# Substitutions in a nanobody against an HMA domain-containing protein

The target is an HMA domain-containing protein: MSKEYGFEAEMSCSGCSGAIEKVLSRWKERQHNFLEYATDLTTKTVTVTAPESLSAKDIHDKIDNVKNVSSAWEVLADGTKKYYQFKPGQIGEPYLE

The starting nanobody, numbered sequentially along its chain, is: EVQLVESGGGLVQPGGSLRLSCAASGVTSSYNLMGWFRQAPGKGREFVATHESLLSIGRTNYADSVKGRFTISRDNAGNSVYLQMNSLRAEDTAVYYCLFVNLFLPPYSPDYKYWGQGTQVTVSS

In silico complex, binder last:
């Protein structure tokens, strides 16, 4: 079973989105093709489909290490999007409120 | 702006079949979720099925009440979604609404999801 996530990240140019995609591409190789992702410069968003064995925090940290993540959400099976909360000034575990 | 047009609703006997269609126009993202909800008189809108469009994989989800009877699919262009409804029961009677969700927009964006106008399905002997 997999989950769908979205992340807003600092992507001002194709170099920024390319850096994020490179990190996710290398991570996908280690996960043996269970990770899918896409970036969009217009919305500054990364979408990620990942196995349930990876937490929102695991994915957040991979992206955030490359470019700062300002928000994150999960897309549920019914299309509902649920926000993750972040503690100010800390890399913390995203949680649904 | 995304616009959704449903079709295929109608009157059918129990055990019969219907195929719903939903065509989306104004789509700007290849990464989206489309699907179907339904609303029976006096009830809230209920999840039926979704199809998530990704580059290499389309993911589907079904409500337990329709698993094995309903099948969601998309055309090759990805702008239309279909719901094949088999073995229909009286409790499937509802207005069926098409849903579109832009996977690149955050949940606070007012434009992240769109609903169609609905198409009536009536299962009656």
């Amino acid at each position: 079973m997999s989950k769908e996530y979205g992340f807003e990240a600092e992507m001002s140019c194709s170099g920024c989105s390319g850096a994020i995609e490179k990190v996710l591409s290398r991570w996908k190789e280690r996960q043996h093709n269970f990770l899918e992702y896409a970036t969009d410069l217009t919305t500054k968003t990364v979408t990620v489909t990942a196995p349930e064995s990876l937490s929102a925090k695991d994915i957040h940290d991979k992206i955030d290490n490359v470019k700062n993540v300002s928000s994150a959400w999960e897309v549920l099976a019914d299309g509902t999007k649920k926000y993750y909360q972040f503690k100010p000034g800390q890399i913390g575990e995203p949680y649904l409120e | 702006e995304v616009q959704l047009v449903e079709s295929g609703g109608g009157l059918v006997q129990p055990g019969g079949s219907l195929r719903l269609s939903c065509a989306a126009s104004g789509v700007t993202s290849s990464y989206n979720l489309m699907g179907w909800f339904r609303q029976a008189p006096g009830k809230g809108r209920e999840f039926v099925a979704t199809h998530e469009s990704l580059l290499s994989i389309g993911r589907t989800n079904y409500a337990d009440s329709v698993k094995g009877r309903f099948t969601i699919s998309r055309d090759n262009a990805g702008n239309s979604v279909y719901l094949q409804m088999n073995s229909l029961r009286a409790e499937d009677t509802a207005v069926y609404y098409c849903l579109f969700v832009n996977l690149f927009l955050p949940p606070y964006s007012p434009d992240y999801k769109y609903w169609g106008q609905g198409t009536q399905v009536t299962v009656s002997s």

All structures and binding effects described here are computed predictions, not experimental measurements.

## The CDR3 loop

The first candidate combines N102→D and Y108→R in the nanobody and is predicted to bind far better. Position 102 keeps its backbone hydrogen bond to target K81. Y108 lies against target E8 and Y83 and hydrogen-bonds to E8, whereas arginine forms a salt bridge with E8 and both touches and hydrogen-bonds to Y83. Charge pairing is a plausible source of the gain, although neither substitution is tested alone. Both enter the parent sequence, the best design so far, on which new candidates are built and against which they are judged.

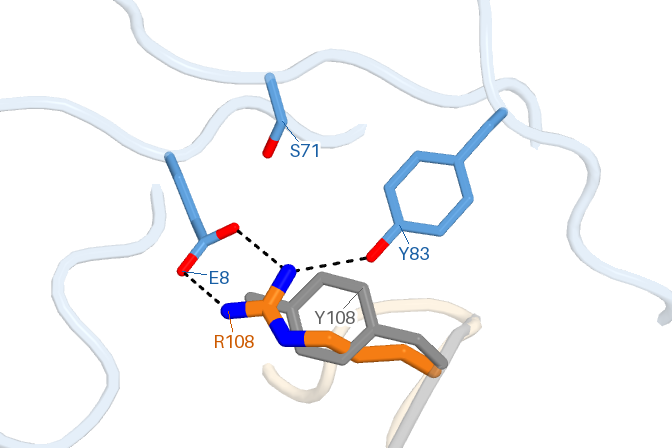
Y108→R near target E8, S71 and Y83, with the old side chain in gray, the new one in orange and target residues in blue. Throughout, dashed lines are the polar contacts of just the one model drawn; the description keeps to bonds found in a majority of the models.

Pairing P107→Q with Y112→A is predicted to be very damaging. P107 rests against target W73, K81 and Y83; glutamine instead meets T80 and K81, hydrogen-bonding to the K81 backbone. Y112 lies against target K81 and hydrogen-bonds to its backbone, while alanine makes no lasting contact. The nanobody shifts, and either substitution could be responsible.

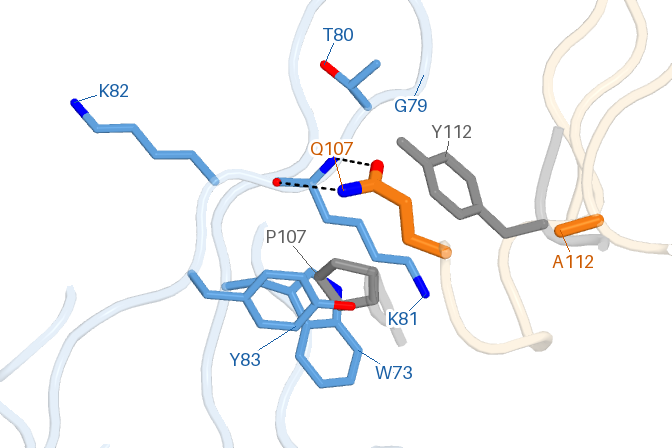
P107→Q and Y112→A, with target W73, T80, K81 and Y83.

With Y112→I alone, predicted binding is greatly reduced. No reliable bound arrangement emerges, so the new contacts are unknown. Isoleucine, like alanine, lacks the ring and hydroxyl that probably suit tyrosine to target K81.

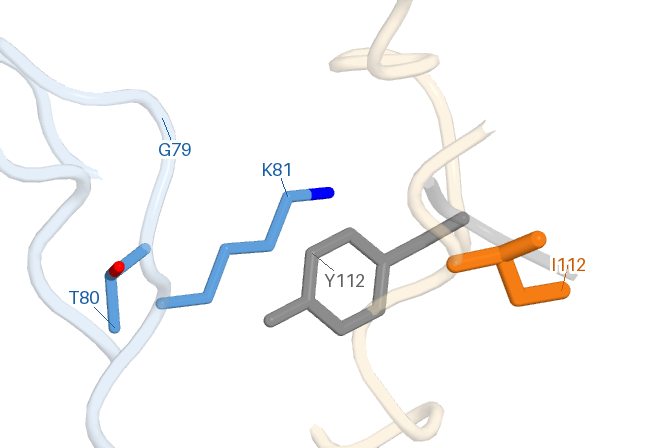
Y112→I laid onto the parent's pose, beside target G79, T80 and K81.

The candidate carrying L103→D and L105→S is predicted to bind far worse. In the parent sequence, L103 touches target V75 and L105 makes a backbone hydrogen bond to target K81. The candidate cannot be placed with confidence. Replacing leucines with polar residues may remove useful hydrophobic surface, but the two effects cannot be separated.

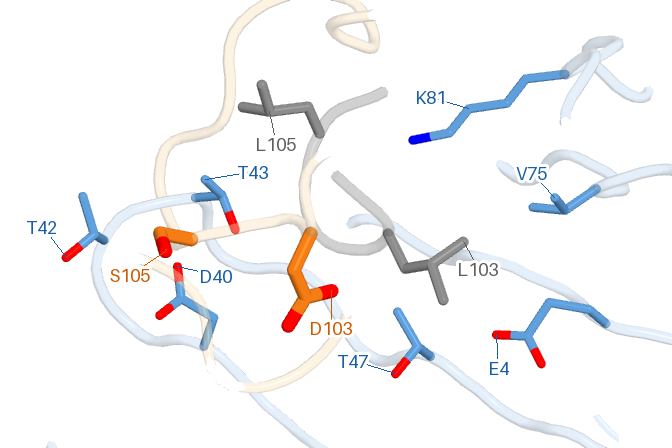
L103→D and L105→S laid onto the parent's pose, near target E4, T43, V75 and K81.

F104→T is expected to reduce affinity sharply. Phenylalanine covers target A38, T39, D40, T45 and T47 and forms backbone hydrogen bonds with T43 and T45. Threonine only grazes target T43 and K81. The nanobody moves and loses other contacts, including the bond from its D102 to target K81, which suggests that the large ring anchors the loop.

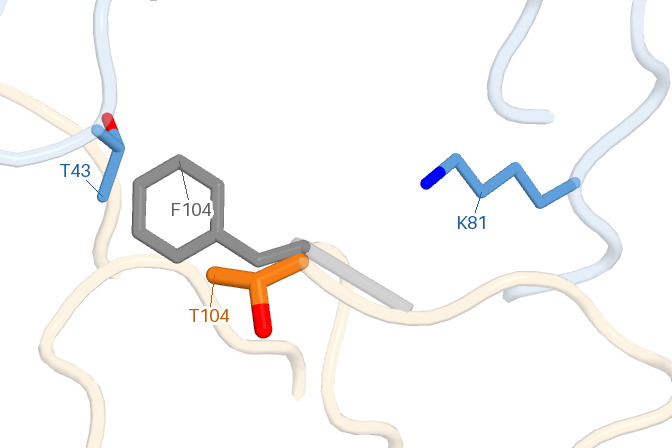
F104→T near target T43 and K81, with the parent laid onto the new pose.

P107→F is predicted to be highly damaging. Phenylalanine makes a backbone hydrogen bond to target Y83 but gives up proline's packing against W73, K81 and Y83. The nanobody's R108 also loses its hydrogen bond to Y83. Proline's compact ring and restricted backbone may fit this aromatic patch in a way that a larger side chain cannot.

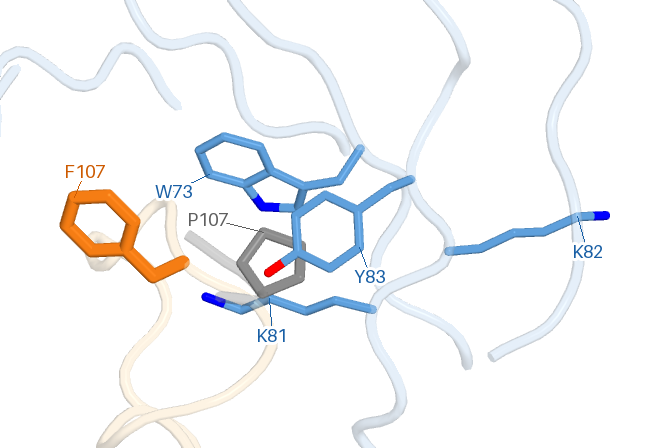
P107→F beside target W73, K81, K82 and Y83.

When L55→I in CDR2 accompanies P107→L, predicted binding is much reduced. In the parent sequence, L55 only brushes target Y37, while P107 sits against target W73, K81 and Y83. The candidate yields no dependable structure of the complex. Position 107 has more to lose, but this pair alone cannot establish the cause.

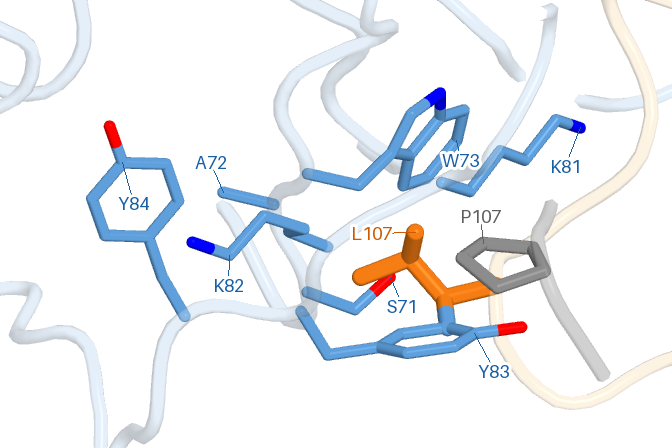
P107→L from the paired substitution, with target W73, K81, Y83 and their neighbours.

P107→L by itself is predicted to bind far worse. Again no bound arrangement is trustworthy, so this substitution is sufficient for a large loss without L55→I. Hydrophobic character alone apparently cannot replace proline against target W73, K81 and Y83.

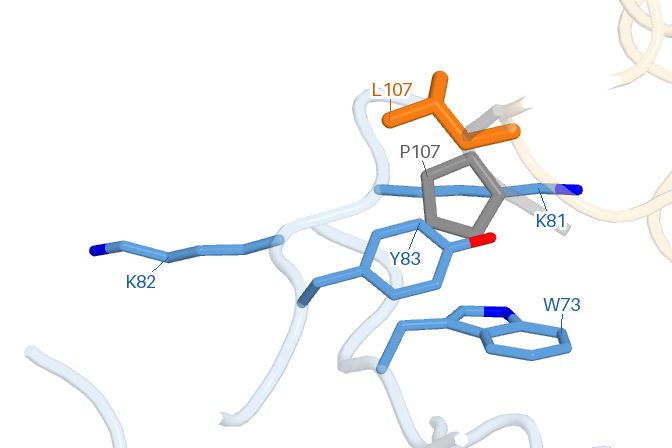
P107→L alone, with target W73, K81, K82 and Y83.

Together, F104→Y and P107→E are expected to reduce affinity greatly. The complex is too uncertain for new contacts to be read. Tyrosine adds a hydroxyl to the ring that lies on target T45 and T47, and glutamate puts a flexible, charged residue where proline meets target W73. Since other replacements of P107 also fare poorly, the effect of tyrosine remains unresolved. The parent sequence still carries only N102→D and Y108→R.

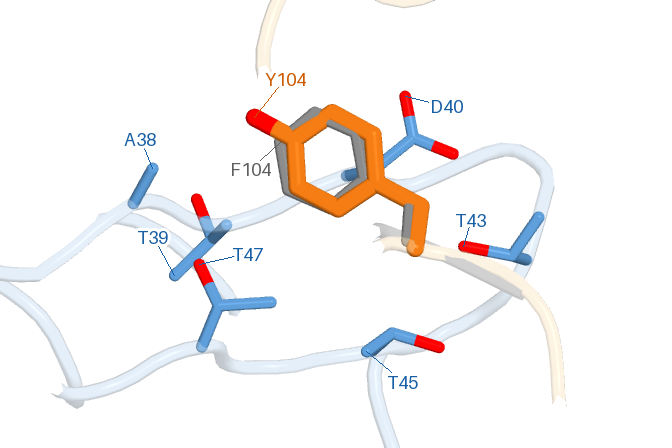
F104→Y laid onto the parent's pose, among target A38, T39, D40, T43, T45 and T47.

## CDR1 and the CDR3 contact with target W73

Y31→I in CDR1 is predicted to be advantageous. Tyrosine hydrogen-bonds to target E4 and touches T47, whereas isoleucine rests on target A38, a suitable partner for an aliphatic side chain. Elsewhere, nanobody F47 gains contact with target A77, and nanobody R59 packs against target S2 and K3. A better fit across the interface may outweigh the lost hydrogen bond. Y31→I joins the parent sequence.

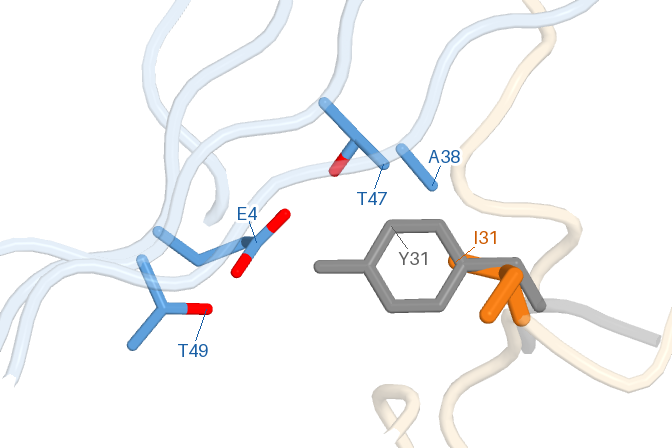
Y31→I with target E4, A38, T47 and T49.

With P106→F in CDR3, predicted binding is severely reduced. P106 lies against target W73, and the phenylalanine candidate has no reliable placement. Added bulk or the loss of proline's backbone constraint could disturb the loop, and P106 stays.

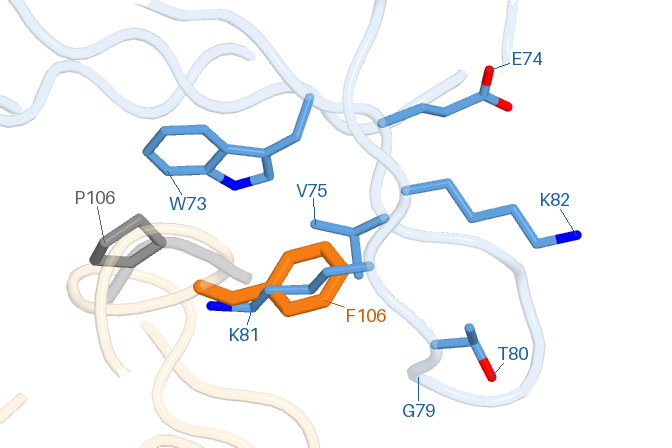
P106→F laid onto the parent's pose, near target W73, V75 and K81.

## The CDR2 loop

L55→S is predicted to be tolerated, with little change in binding. Leucine's glancing contact with target Y37 gives way to serine against target E36. Nanobody L54 gains contacts with target T47 and V48, but others disappear, including the hydrogen bond from nanobody S56 to E36. These changes may offset each other, and the parent sequence keeps L55.

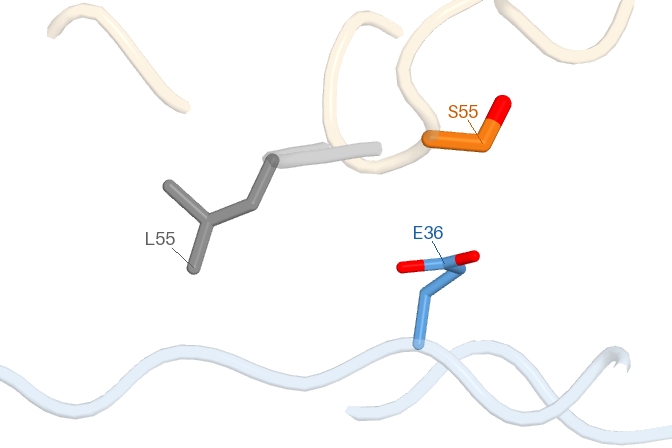
L55→S beside target E36, with the parent laid onto the new pose.

Predicted binding is essentially unchanged by S56→I. Serine hydrogen-bonds to target E36, while isoleucine has no persistent partner. That bond seems to contribute little, as is common when water can readily take the place of a polar partner. The substitution is not adopted.

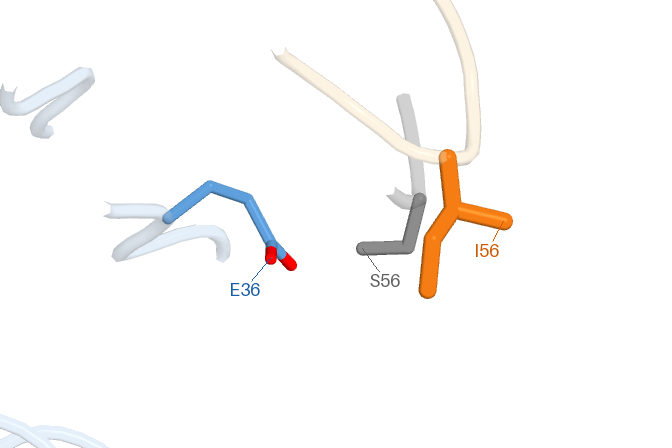
S56→I beside target E36.

T50→N is expected to leave affinity about the same. Threonine hydrogen-bonds to the backbone of target A77 and touches D78, but asparagine scarcely reaches A77. New contacts, including nanobody F37 with A77 and nanobody L99 with D78, may compensate for losses here and nearby. The parent sequence retains T50.

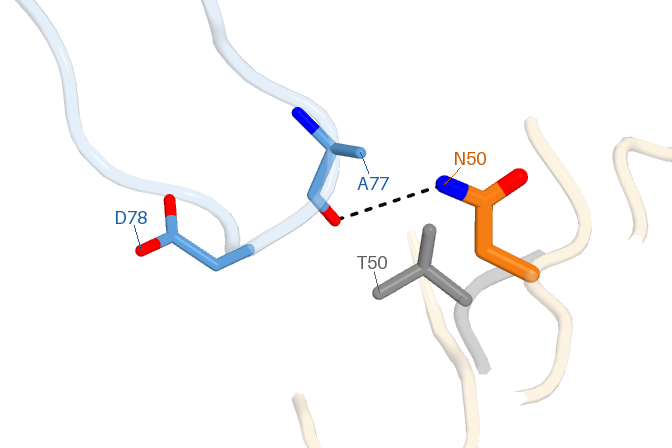
T50→N with target A77 and D78.

## Contacts with target G79 and E36

V101→S in CDR3 is predicted to be very damaging. Valine sits against target G79, and with serine no convincing complex emerges. Glycine leaves its backbone accessible to close packing, for which a small polar side chain is probably less suited than valine. V101 remains.

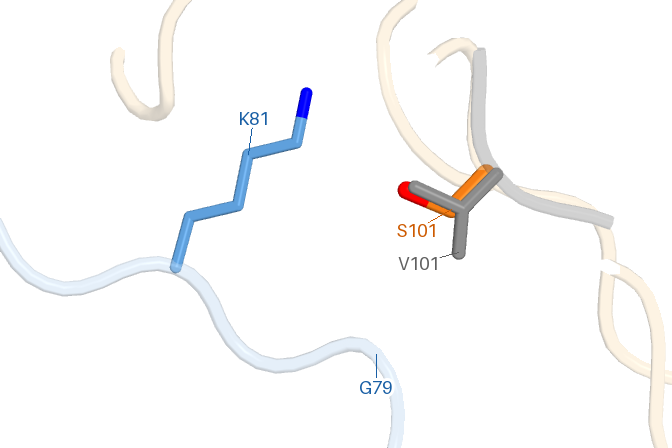
V101→S with target G79 and K81.

The CDR2 candidate I57→N is predicted to bind about as well as the parent sequence. Isoleucine touches target E36, whereas asparagine makes no stable contact. Nanobody L55 now meets E36, perhaps compensating, although nanobody R59 loses its contact with target K3. The substitution is not carried forward.

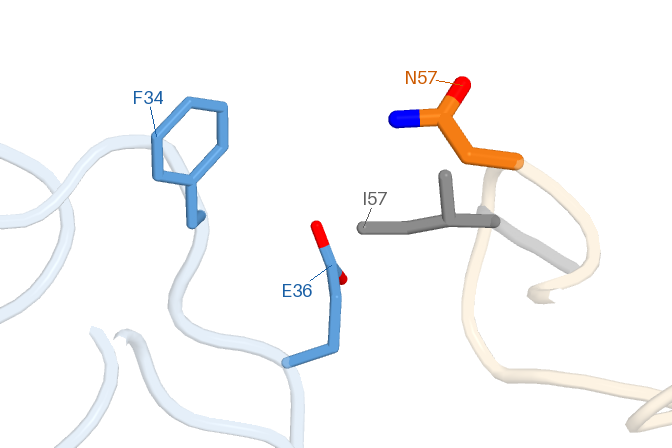
I57→N with target F34 and E36.

## The whole interface

The best design carries Y31→I, N102→D and Y108→R. It is predicted to bind far better than the starting nanobody, with moderate confidence in the modelled interface.

Its sequence is: EVQLVESGGGLVQPGGSLRLSCAASGVTSSINLMGWFRQAPGKGREFVATHESLLSIGRTNYADSVKGRFTISRDNAGNSVYLQMNSLRAEDTAVYYCLFVDLFLPPRSPDYKYWGQGTQVTVSS

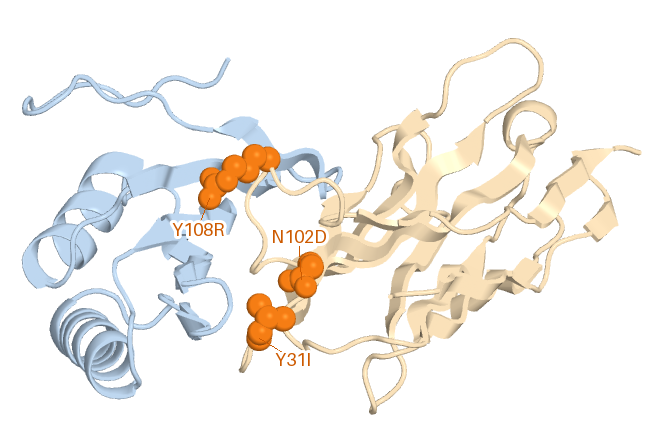
The final complex, with the target in pale blue, the nanobody in pale orange and the side chains from Y31→I, N102→D and Y108→R as orange spheres.

The predictions favor an interface carried by CDR3. It calls for a large aromatic residue, F104, on the target surface around A38, T45 and T47, and for prolines at 106 and 107 against target W73. Nonpolar V101 suits target G79, and Y112 offers target K81 both packing and a hydrogen bond. A positively charged R108 opposite target E8 is favored in combination with D102. In CDR1, aliphatic I31 against target A38 is preferred to tyrosine.

Nanobody positions 50, 55, 56 and 57 are more permissive, each accepting the single substitution tried without a clear gain. The predictions argue against replacing either CDR3 proline, removing the ring at 104 or 112, or introducing small polar residues at 101 or at 103 and 105 together.